# Side-chain swaps in a nanobody against a PadR regulator

The target is the transcription regulator PadR N-terminal domain-containing protein from unclassified Roseburia.

Target sequence: MSNQDTFKKGSVELLVLALLQESNLYGYQISQLVKERSGNILTIPEGSMYPTLYRLEDKGYISGEKRKIGKRLTRVYYHLEPAGKDYLKELLDSFYTVNKAIERVLNYDAAEQCKNAEGDSNE

Starting nanobody, numbered sequentially along the chain: QVQLQESGGGLVQAGGSLRLSCTTSGLTSSIKAFSWFRQAPGEEREFVGAITTIAGYTDYADSVKGRFTISRDNAKNTFYLQMNSLKTEDTAVYYCAASRGIYIGLESYYDYWGQGTQVTVSS

Computed backbone of the complex, before any changes:
């Protein structure tokens, strides 16, 4: 089971929008940055990358601009729209909320709770 | 290394306003979150709020929500805590902090700390 199988749609959107906050990027650059920055652990499959970009653009969160790269090569550079920055904040809020909850579960100190339940010693 | 220095502390009447500044220097490109903490005498240091470098997402302790606002001025390498509708229970030494990680609510997430600035709210 690859790590990509657990990579949720909302996580892809979060990473894409966060990278576009840093600079304007074309699709291949976004894919490579995710791979490189994750230490090759995360890969956004091509089957997920372009539909994700199209969906974000359709919702007005990003905009694409065709540019010629000095030769006959044409690339679509995406940039983050104001609505996309607002959506990125929503995605970050969800990320922090869920991770705080997970940390509370994982950091639960049963020994400390048993000590408290048996009656606290006075300071 | 990142260095932090608070300024703007002082005496203010209840209901008043005060703005704290935290000037940052050093290798700040690695910082993912900036935060304010505070410590009243005899109490543990508590989270006040944070701002992330990604999207400027902010989060606050429940006790200050709606009264305090964190902002950044990247050009001045400074972040701020705007404190409005101050209460006597806001009296504390305020610390600014910075983290190389994206987690924001706990003291242990923060790698770099300022020396603190006293805020005293009189009735």
């Amino acid at each position: 089971m690859s790590n990509q199988d657990t990579f949720k749609k909302g996580s892809v959107e979060l990473l894409v929008l966060a990278l576009l906050q840093e600079s304007n990027l074309y699709g291949y650059q976004i894919s490579q940055l995710v791979k490189e920055r994750s230490g090759n652990i995360l890969t956004i499959p091509e089957g997920s990358m372009y539909p994700t970009l199209y969906r974000l653009e359709d919702k007005g969160y990003i905009s694409g601009e065709k540019r010629k790269i000095g030769k006959r090569l044409t690339r679509v550079y995406y940039h983050l729209e104001p609505a996309g920055k607002d959506y990125l904040k929503e995605l970050l809020d969800s990320f922090y909320t869920v991770n705080k909850a997970i940390e509370r579960v994982l950091n639960y100190d049963a020994a400390e709770q048993c000590k408290n339940a048996e009656g606290d010693s006075n300071e | 290394q990142v260095q932090l220095q608070e300024s703007g502390g002082g005496l203010v009447q209840a209901g008043g306003s005060l703005r704290l500044s935290c000037t940052t220097s050093g290798l700040t490109s690695s910082i993912k979150a900036f935060s304010w903490f505070r410590q009243a005498p005899g109490e543990e240091r508590e989270f006040v709020g944070a701002i992330t470098t990604i999207a400027g997402y902010t989060d606050y302790a429940d006790s200050v929500k709606g009264r305090f606002t964190i902002s950044r001025d990247n050009a001045k390498n400074t972040f701020y805590l705007q404190m409005n509708s101050l209460k006597t229970e806001d009296t504390a030494v305020y610390y600014c902090a910075a983290s190389r990680g994206i987690y924001i609510g706990l003291e242990s997430y923060y790698d770099y700390w300022g020396q603190g600035t006293q805020v005293t709210v009189s009735s």

All structures and effects described here are computed predictions, not measurements, and real binding may differ.

Step 1. How would the nanobody swap Y103E change the interaction with the target? Result: It is predicted to weaken it greatly. In CDR3, Y103 rests against target F95 and N99, whereas the variant has no reliable placement. A negative charge is probably costly beside the nonpolar ring of F95. The starting design remains the baseline.

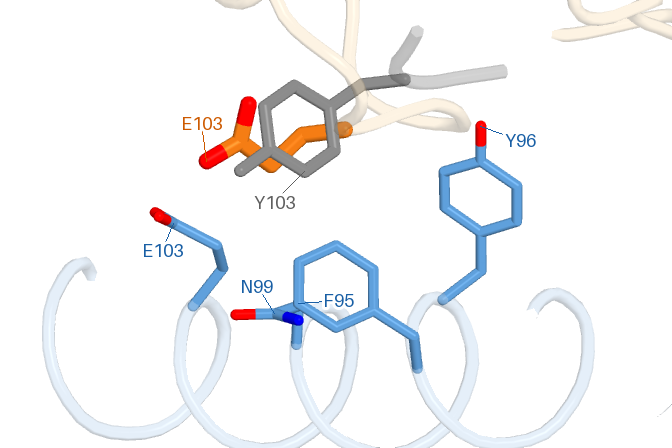
Y103E near target F95, Y96, N99 and E103, with the old side chain gray, the new one orange and target residues blue. Each close-up shows one of several predicted models, with close polar atoms joined by dashes; only those that persist from model to model count as bonds in the text.

Step 2. Is the I102E/Y109H variant worse at binding than the baseline? Result: Yes, it is predicted to be far worse. In CDR3, I102 lies against target F95 and makes a backbone hydrogen bond to target Y96, while Y109 hydrogen-bonds to target E103. No convincing complex forms after the swaps. Charge near the aromatic rings may be responsible, but either change could contribute.

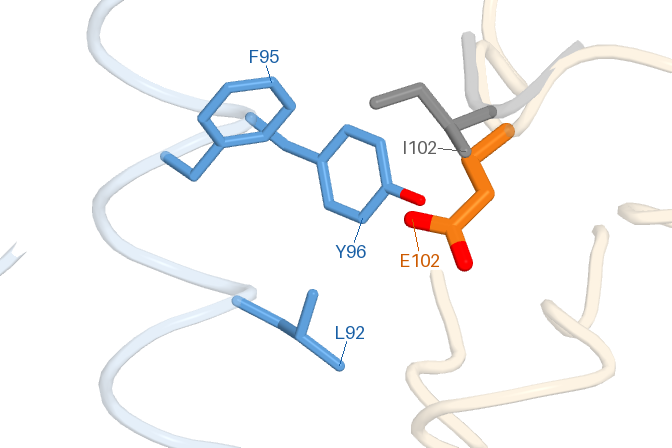
I102E overlaid on the earlier pose, with target L92, F95 and Y96.

Step 3. If the T52P/I54L variant were made, would it lose grip on the target? Result: Yes, its modelled grip loosens sharply. In CDR2, T52 contacts target Y96 and I54 contacts target A18, but the variant finds no clear position. Proline may distort the loop, though its effect cannot be separated from leucine's here.

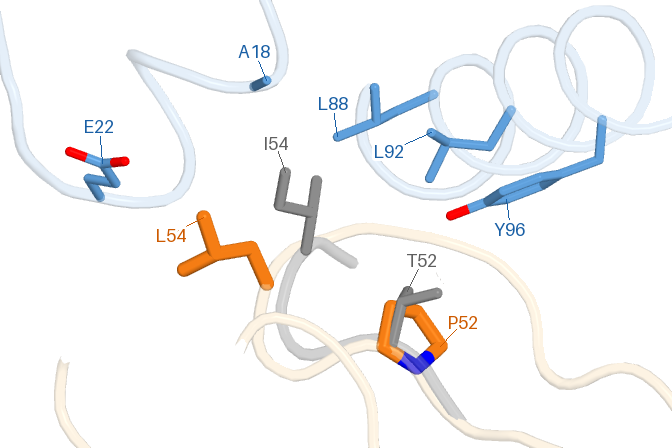
T52P/I54L overlaid on the earlier pose, with target A18, L88, L92 and Y96.

Step 4. How would G56E change the interaction? Result: It is predicted to strengthen it. G56 in CDR2 only grazes target K89, whereas E56 forms a salt bridge with target K85. The gain plausibly comes from pairing opposite charges where glycine offers no side chain. This variant becomes the baseline.

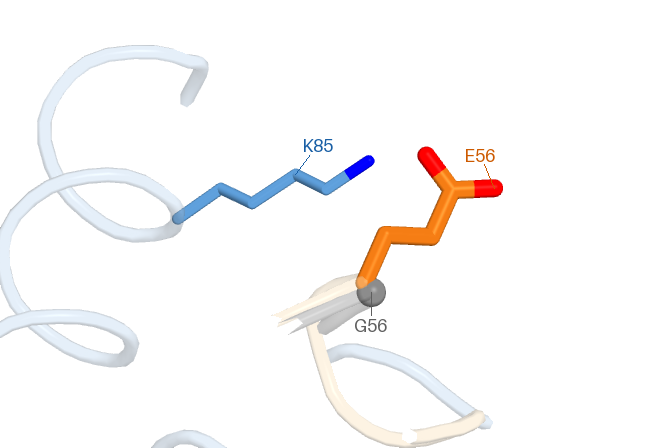
G56E beside target K85.

Step 5. Is T53V/I104Y worse at binding than the baseline? Result: No, it is predicted to be better. Position 53 in CDR2 gives up a backbone hydrogen bond to target Q21 and now just brushes it. In CDR3, Y104 sits against target Y96 as isoleucine did, and binder Y103 gains contact with that ring. Aromatic packing may explain the gain, though this step alone cannot assign credit. Both swaps join the baseline.

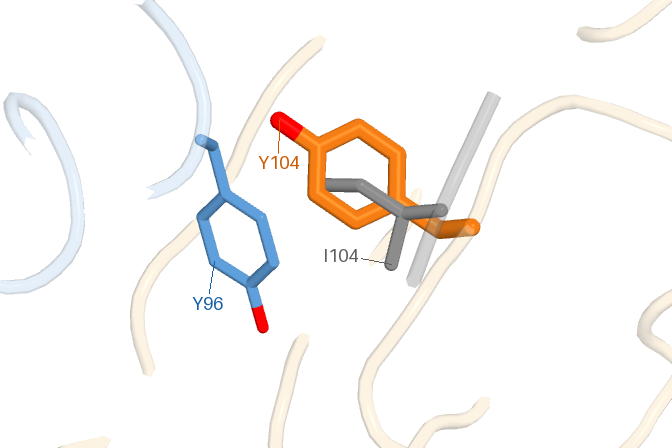
I104Y beside target Y96.

Step 6. Would a T52W variant lose grip on the target? Result: Yes, its grip is expected to loosen greatly. T52 fits against target Y96, and with tryptophan there the nanobody cannot be placed with confidence. The bulky double ring probably needs more room than this site offers.

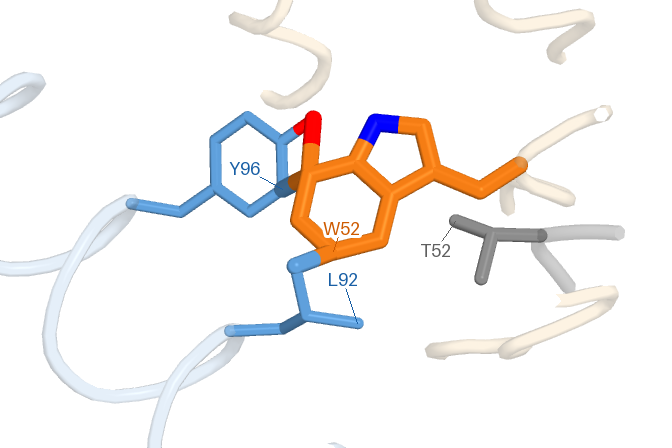
T52W with target L92 and Y96.

Step 7. How would A55Q change the interaction? Result: It is predicted to weaken it severely. A55 in CDR2 nestles against target L88 and makes a backbone hydrogen bond to target Q21. The variant has no dependable binding position, which suggests that the loop approaches too closely to accommodate a long polar side chain.

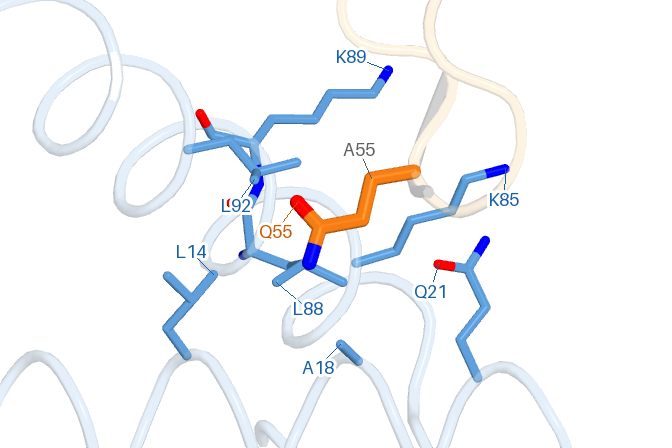
A55Q overlaid on the earlier pose, with target residues including A18, Q21, L88 and L92.

Step 8. Is Y103F worse at binding than the baseline? Result: No, it is predicted to be about equivalent. Phenylalanine keeps the tyrosine's contacts with target F95 and Y96, so the hydroxyl appears to add little. The baseline keeps Y103.

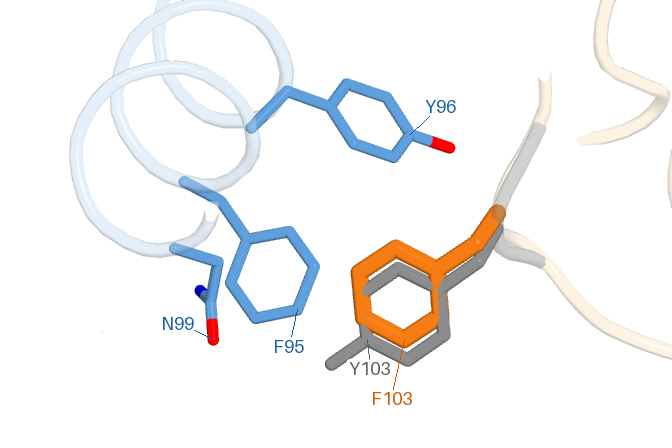
Y103F with target F95, Y96 and N99.

Step 9. If I54L/Y104V were made, would it lose grip? Result: Yes, its predicted grip loosens. L54 keeps the isoleucine's contacts with target L88 and L92 and adds target A18 and Q21, but V104 scarcely reaches target Y96. Losing the ring's packing may outweigh the added contacts, although leucine could also be a poorer fit.

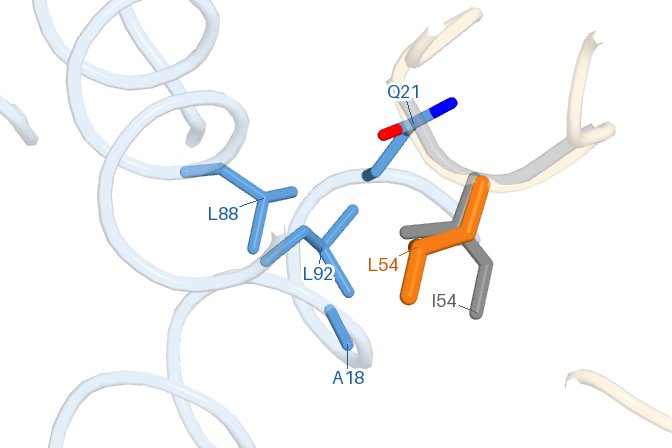
I54L with target A18, Q21, L88 and L92.

Step 10. How would Y109D change the interaction? Result: It is expected to weaken it greatly. In the current baseline Y109 only skims target E103, yet the variant yields no reliable complex. So slight a contact does not explain the loss, but repulsion between the new aspartate and target E103 might.

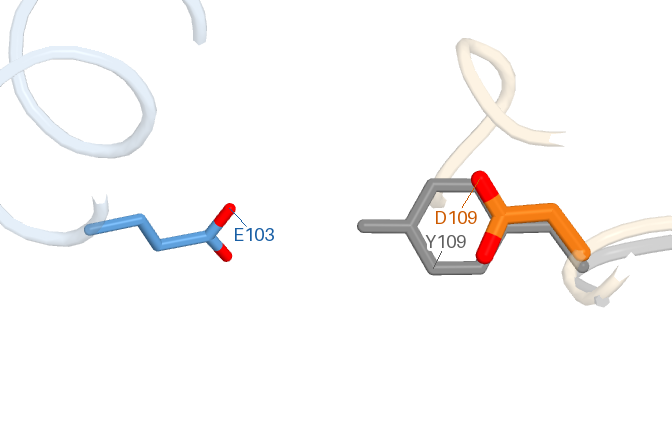
Y109D overlaid on the earlier pose, with target E103.

Step 11. Is T52W/Y57L worse at binding than the baseline? Result: Yes, it is predicted to be far worse. T52 touches target Y96, while Y57 in CDR2 lies across target L92, D93 and Y96 and hydrogen-bonds to D93. The variant has no settled position. Leucine cannot supply a side-chain hydrogen bond, but T52W is already very damaging alone, so the cost of Y57L is unknown.

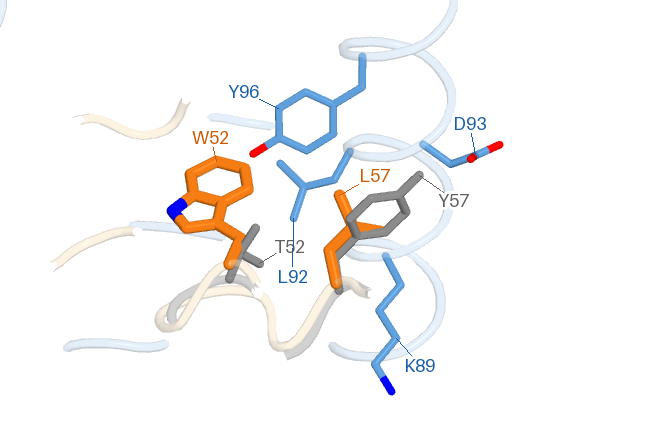
T52W/Y57L overlaid on the earlier pose, with target K89, L92, D93 and Y96.

Step 12. Would a Y103Q variant lose grip? Result: No, its modelled grip stays about the same. Q103 gives up the packing against target F95 and Y96 and finds no lasting partner, while binder Y104 gains a hydrogen bond to target K100 that may compensate. Tolerance of neutral glutamine points to charge as the problem in step 1, although the baseline has since changed. Y103 stays.

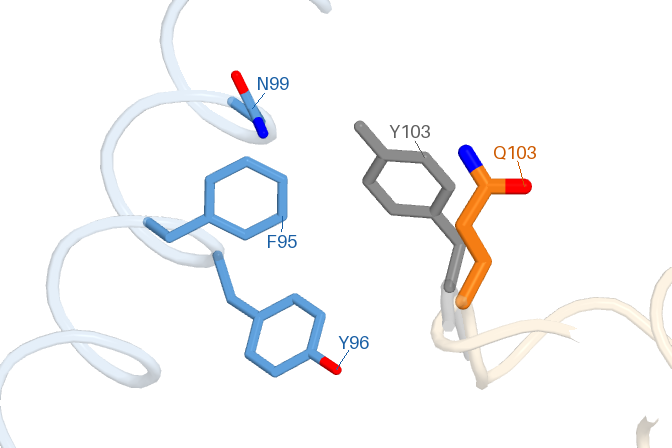
Y103Q with target F95, Y96 and N99.

Step 13. How would I102V/Y103T change the interaction? Result: It is predicted to weaken it. V102 keeps the backbone hydrogen bond to target Y96 but loses the packing against target F95, and T103 makes no consistent contact. Binder Y104 again bonds to target K100. Unlike in step 12, neither swapped position now covers target F95, which may explain the decline.

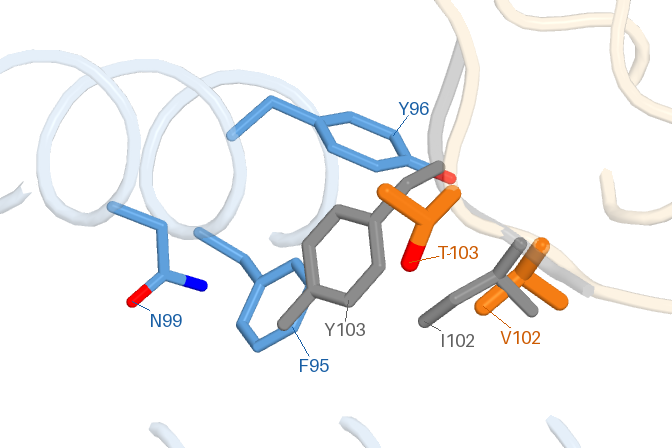
I102V/Y103T with target F95, Y96 and N99.

Step 14. Is I102N/Y109E worse at binding than the baseline? Result: Yes, it is expected to be much worse. A polar amide replaces the isoleucine lying on target F95, an acid replaces the tyrosine near target E103, and no credible complex emerges. Lost nonpolar packing and charge repulsion are both plausible causes.

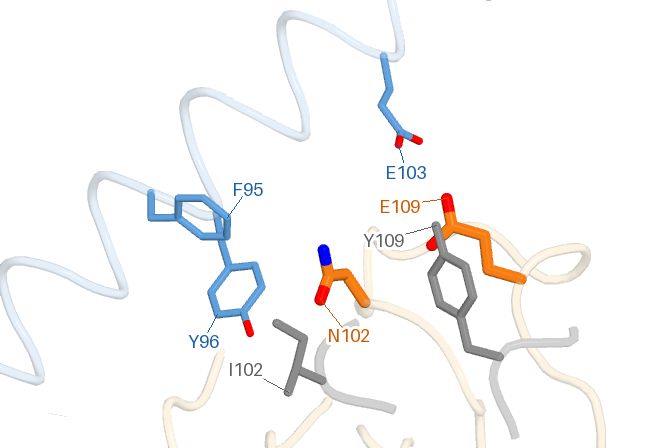
I102N/Y109E with target F95, Y96 and E103.

Step 15. If V53T were made, would the nanobody lose grip? Result: No, its predicted grip is essentially unchanged. Restoring threonine brings back the backbone hydrogen bond to target Q21 with no clear benefit. Because this undoes half of step 5, it points to I104Y as the source of that gain. The baseline keeps V53.

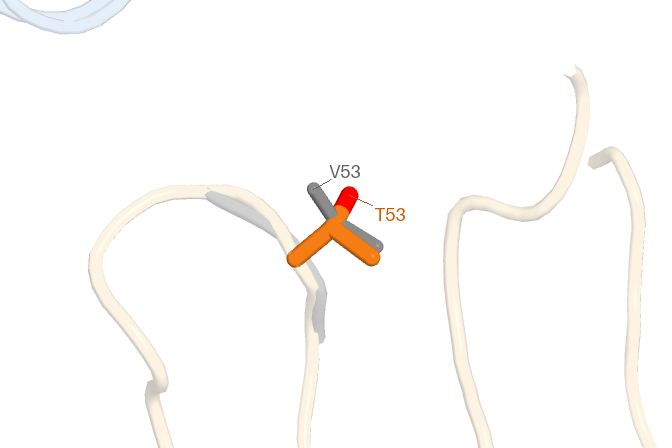
V53T, with no target residue near enough to be drawn.

Step 16. How would A55E change the interaction? Result: It is predicted to weaken it greatly. Alanine's contact with target L88 and backbone hydrogen bond to target Q21 give way to an uncertain placement. Glutamate and neutral glutamine fare alike here, so size or polarity seems a likelier cause than charge alone.

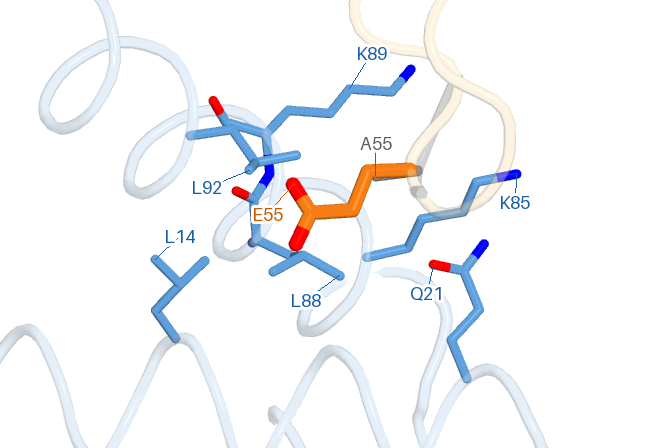
A55E overlaid on the earlier pose, with target residues including Q21, K85, L88 and K89.

Step 17. Is T52V worse at binding than the baseline? Result: No, it is predicted to be better. V52 touches target Y96 more lightly than threonine does, so the contacts do not explain the gain. Valine has a similar shape without the hydroxyl and may better suit the nonpolar surroundings or the loop's conformation. This variant becomes the baseline.

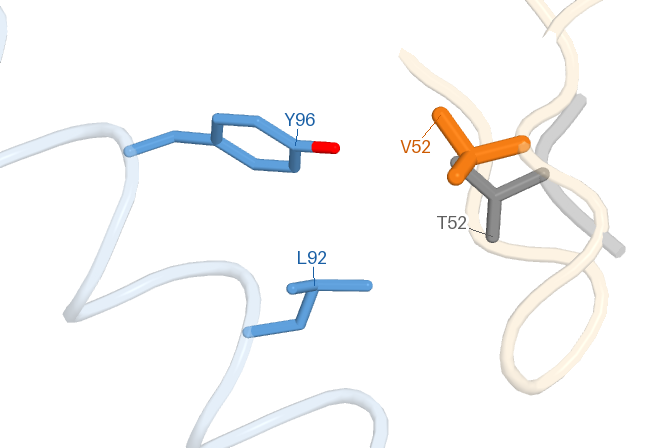
T52V with target L92 and Y96.

The best design carries T52V/T53V/G56E/I104Y. It is predicted to bind far better than the starting nanobody, with moderate confidence in the modelled interface.

Final sequence: QVQLQESGGGLVQAGGSLRLSCTTSGLTSSIKAFSWFRQAPGEEREFVGAIVVIAEYTDYADSVKGRFTISRDNAKNTFYLQMNSLKTEDTAVYYCAASRGIYYGLESYYDYWGQGTQVTVSS

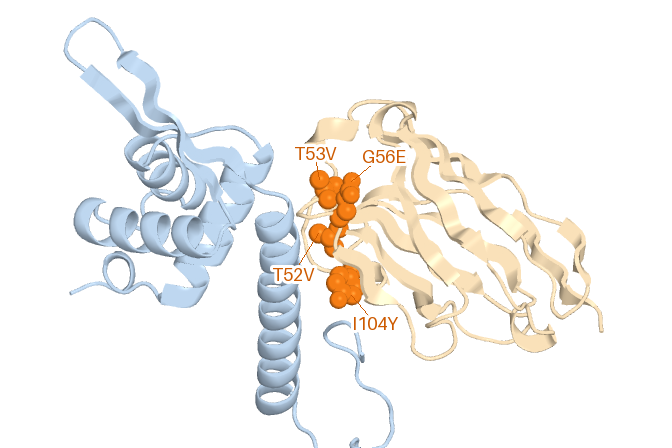
The final complex, with the target pale blue, the nanobody pale orange and side chains that differ from the start as orange spheres.

The predictions favor a binder that covers the target's helical patch of L88, L92, F95 and Y96 with nonpolar and aromatic side chains and adds polar contacts around it. In CDR2, this means a small, branched valine at 52, isoleucine at 54 against target L88 and L92, and a compact alanine at 55, where the backbone bonds to target Q21. Glutamate at 56 pairs with target K85. Tyrosine at 57 spans target L92, D93 and Y96, though it is never swapped alone. Position 53 accepts threonine or valine.

In CDR3, the predictions favor isoleucine at 102 against target F95 and tyrosine at 104 against target Y96, while 103 accepts tyrosine, phenylalanine or glutamine. They disfavor tryptophan at binder position 52, long polar side chains at 55, and acids at 103 or 109. On the less certain evidence of paired swaps, they also argue against proline at 52, polar residues at 102, valine at 104, and leaving target F95 uncovered.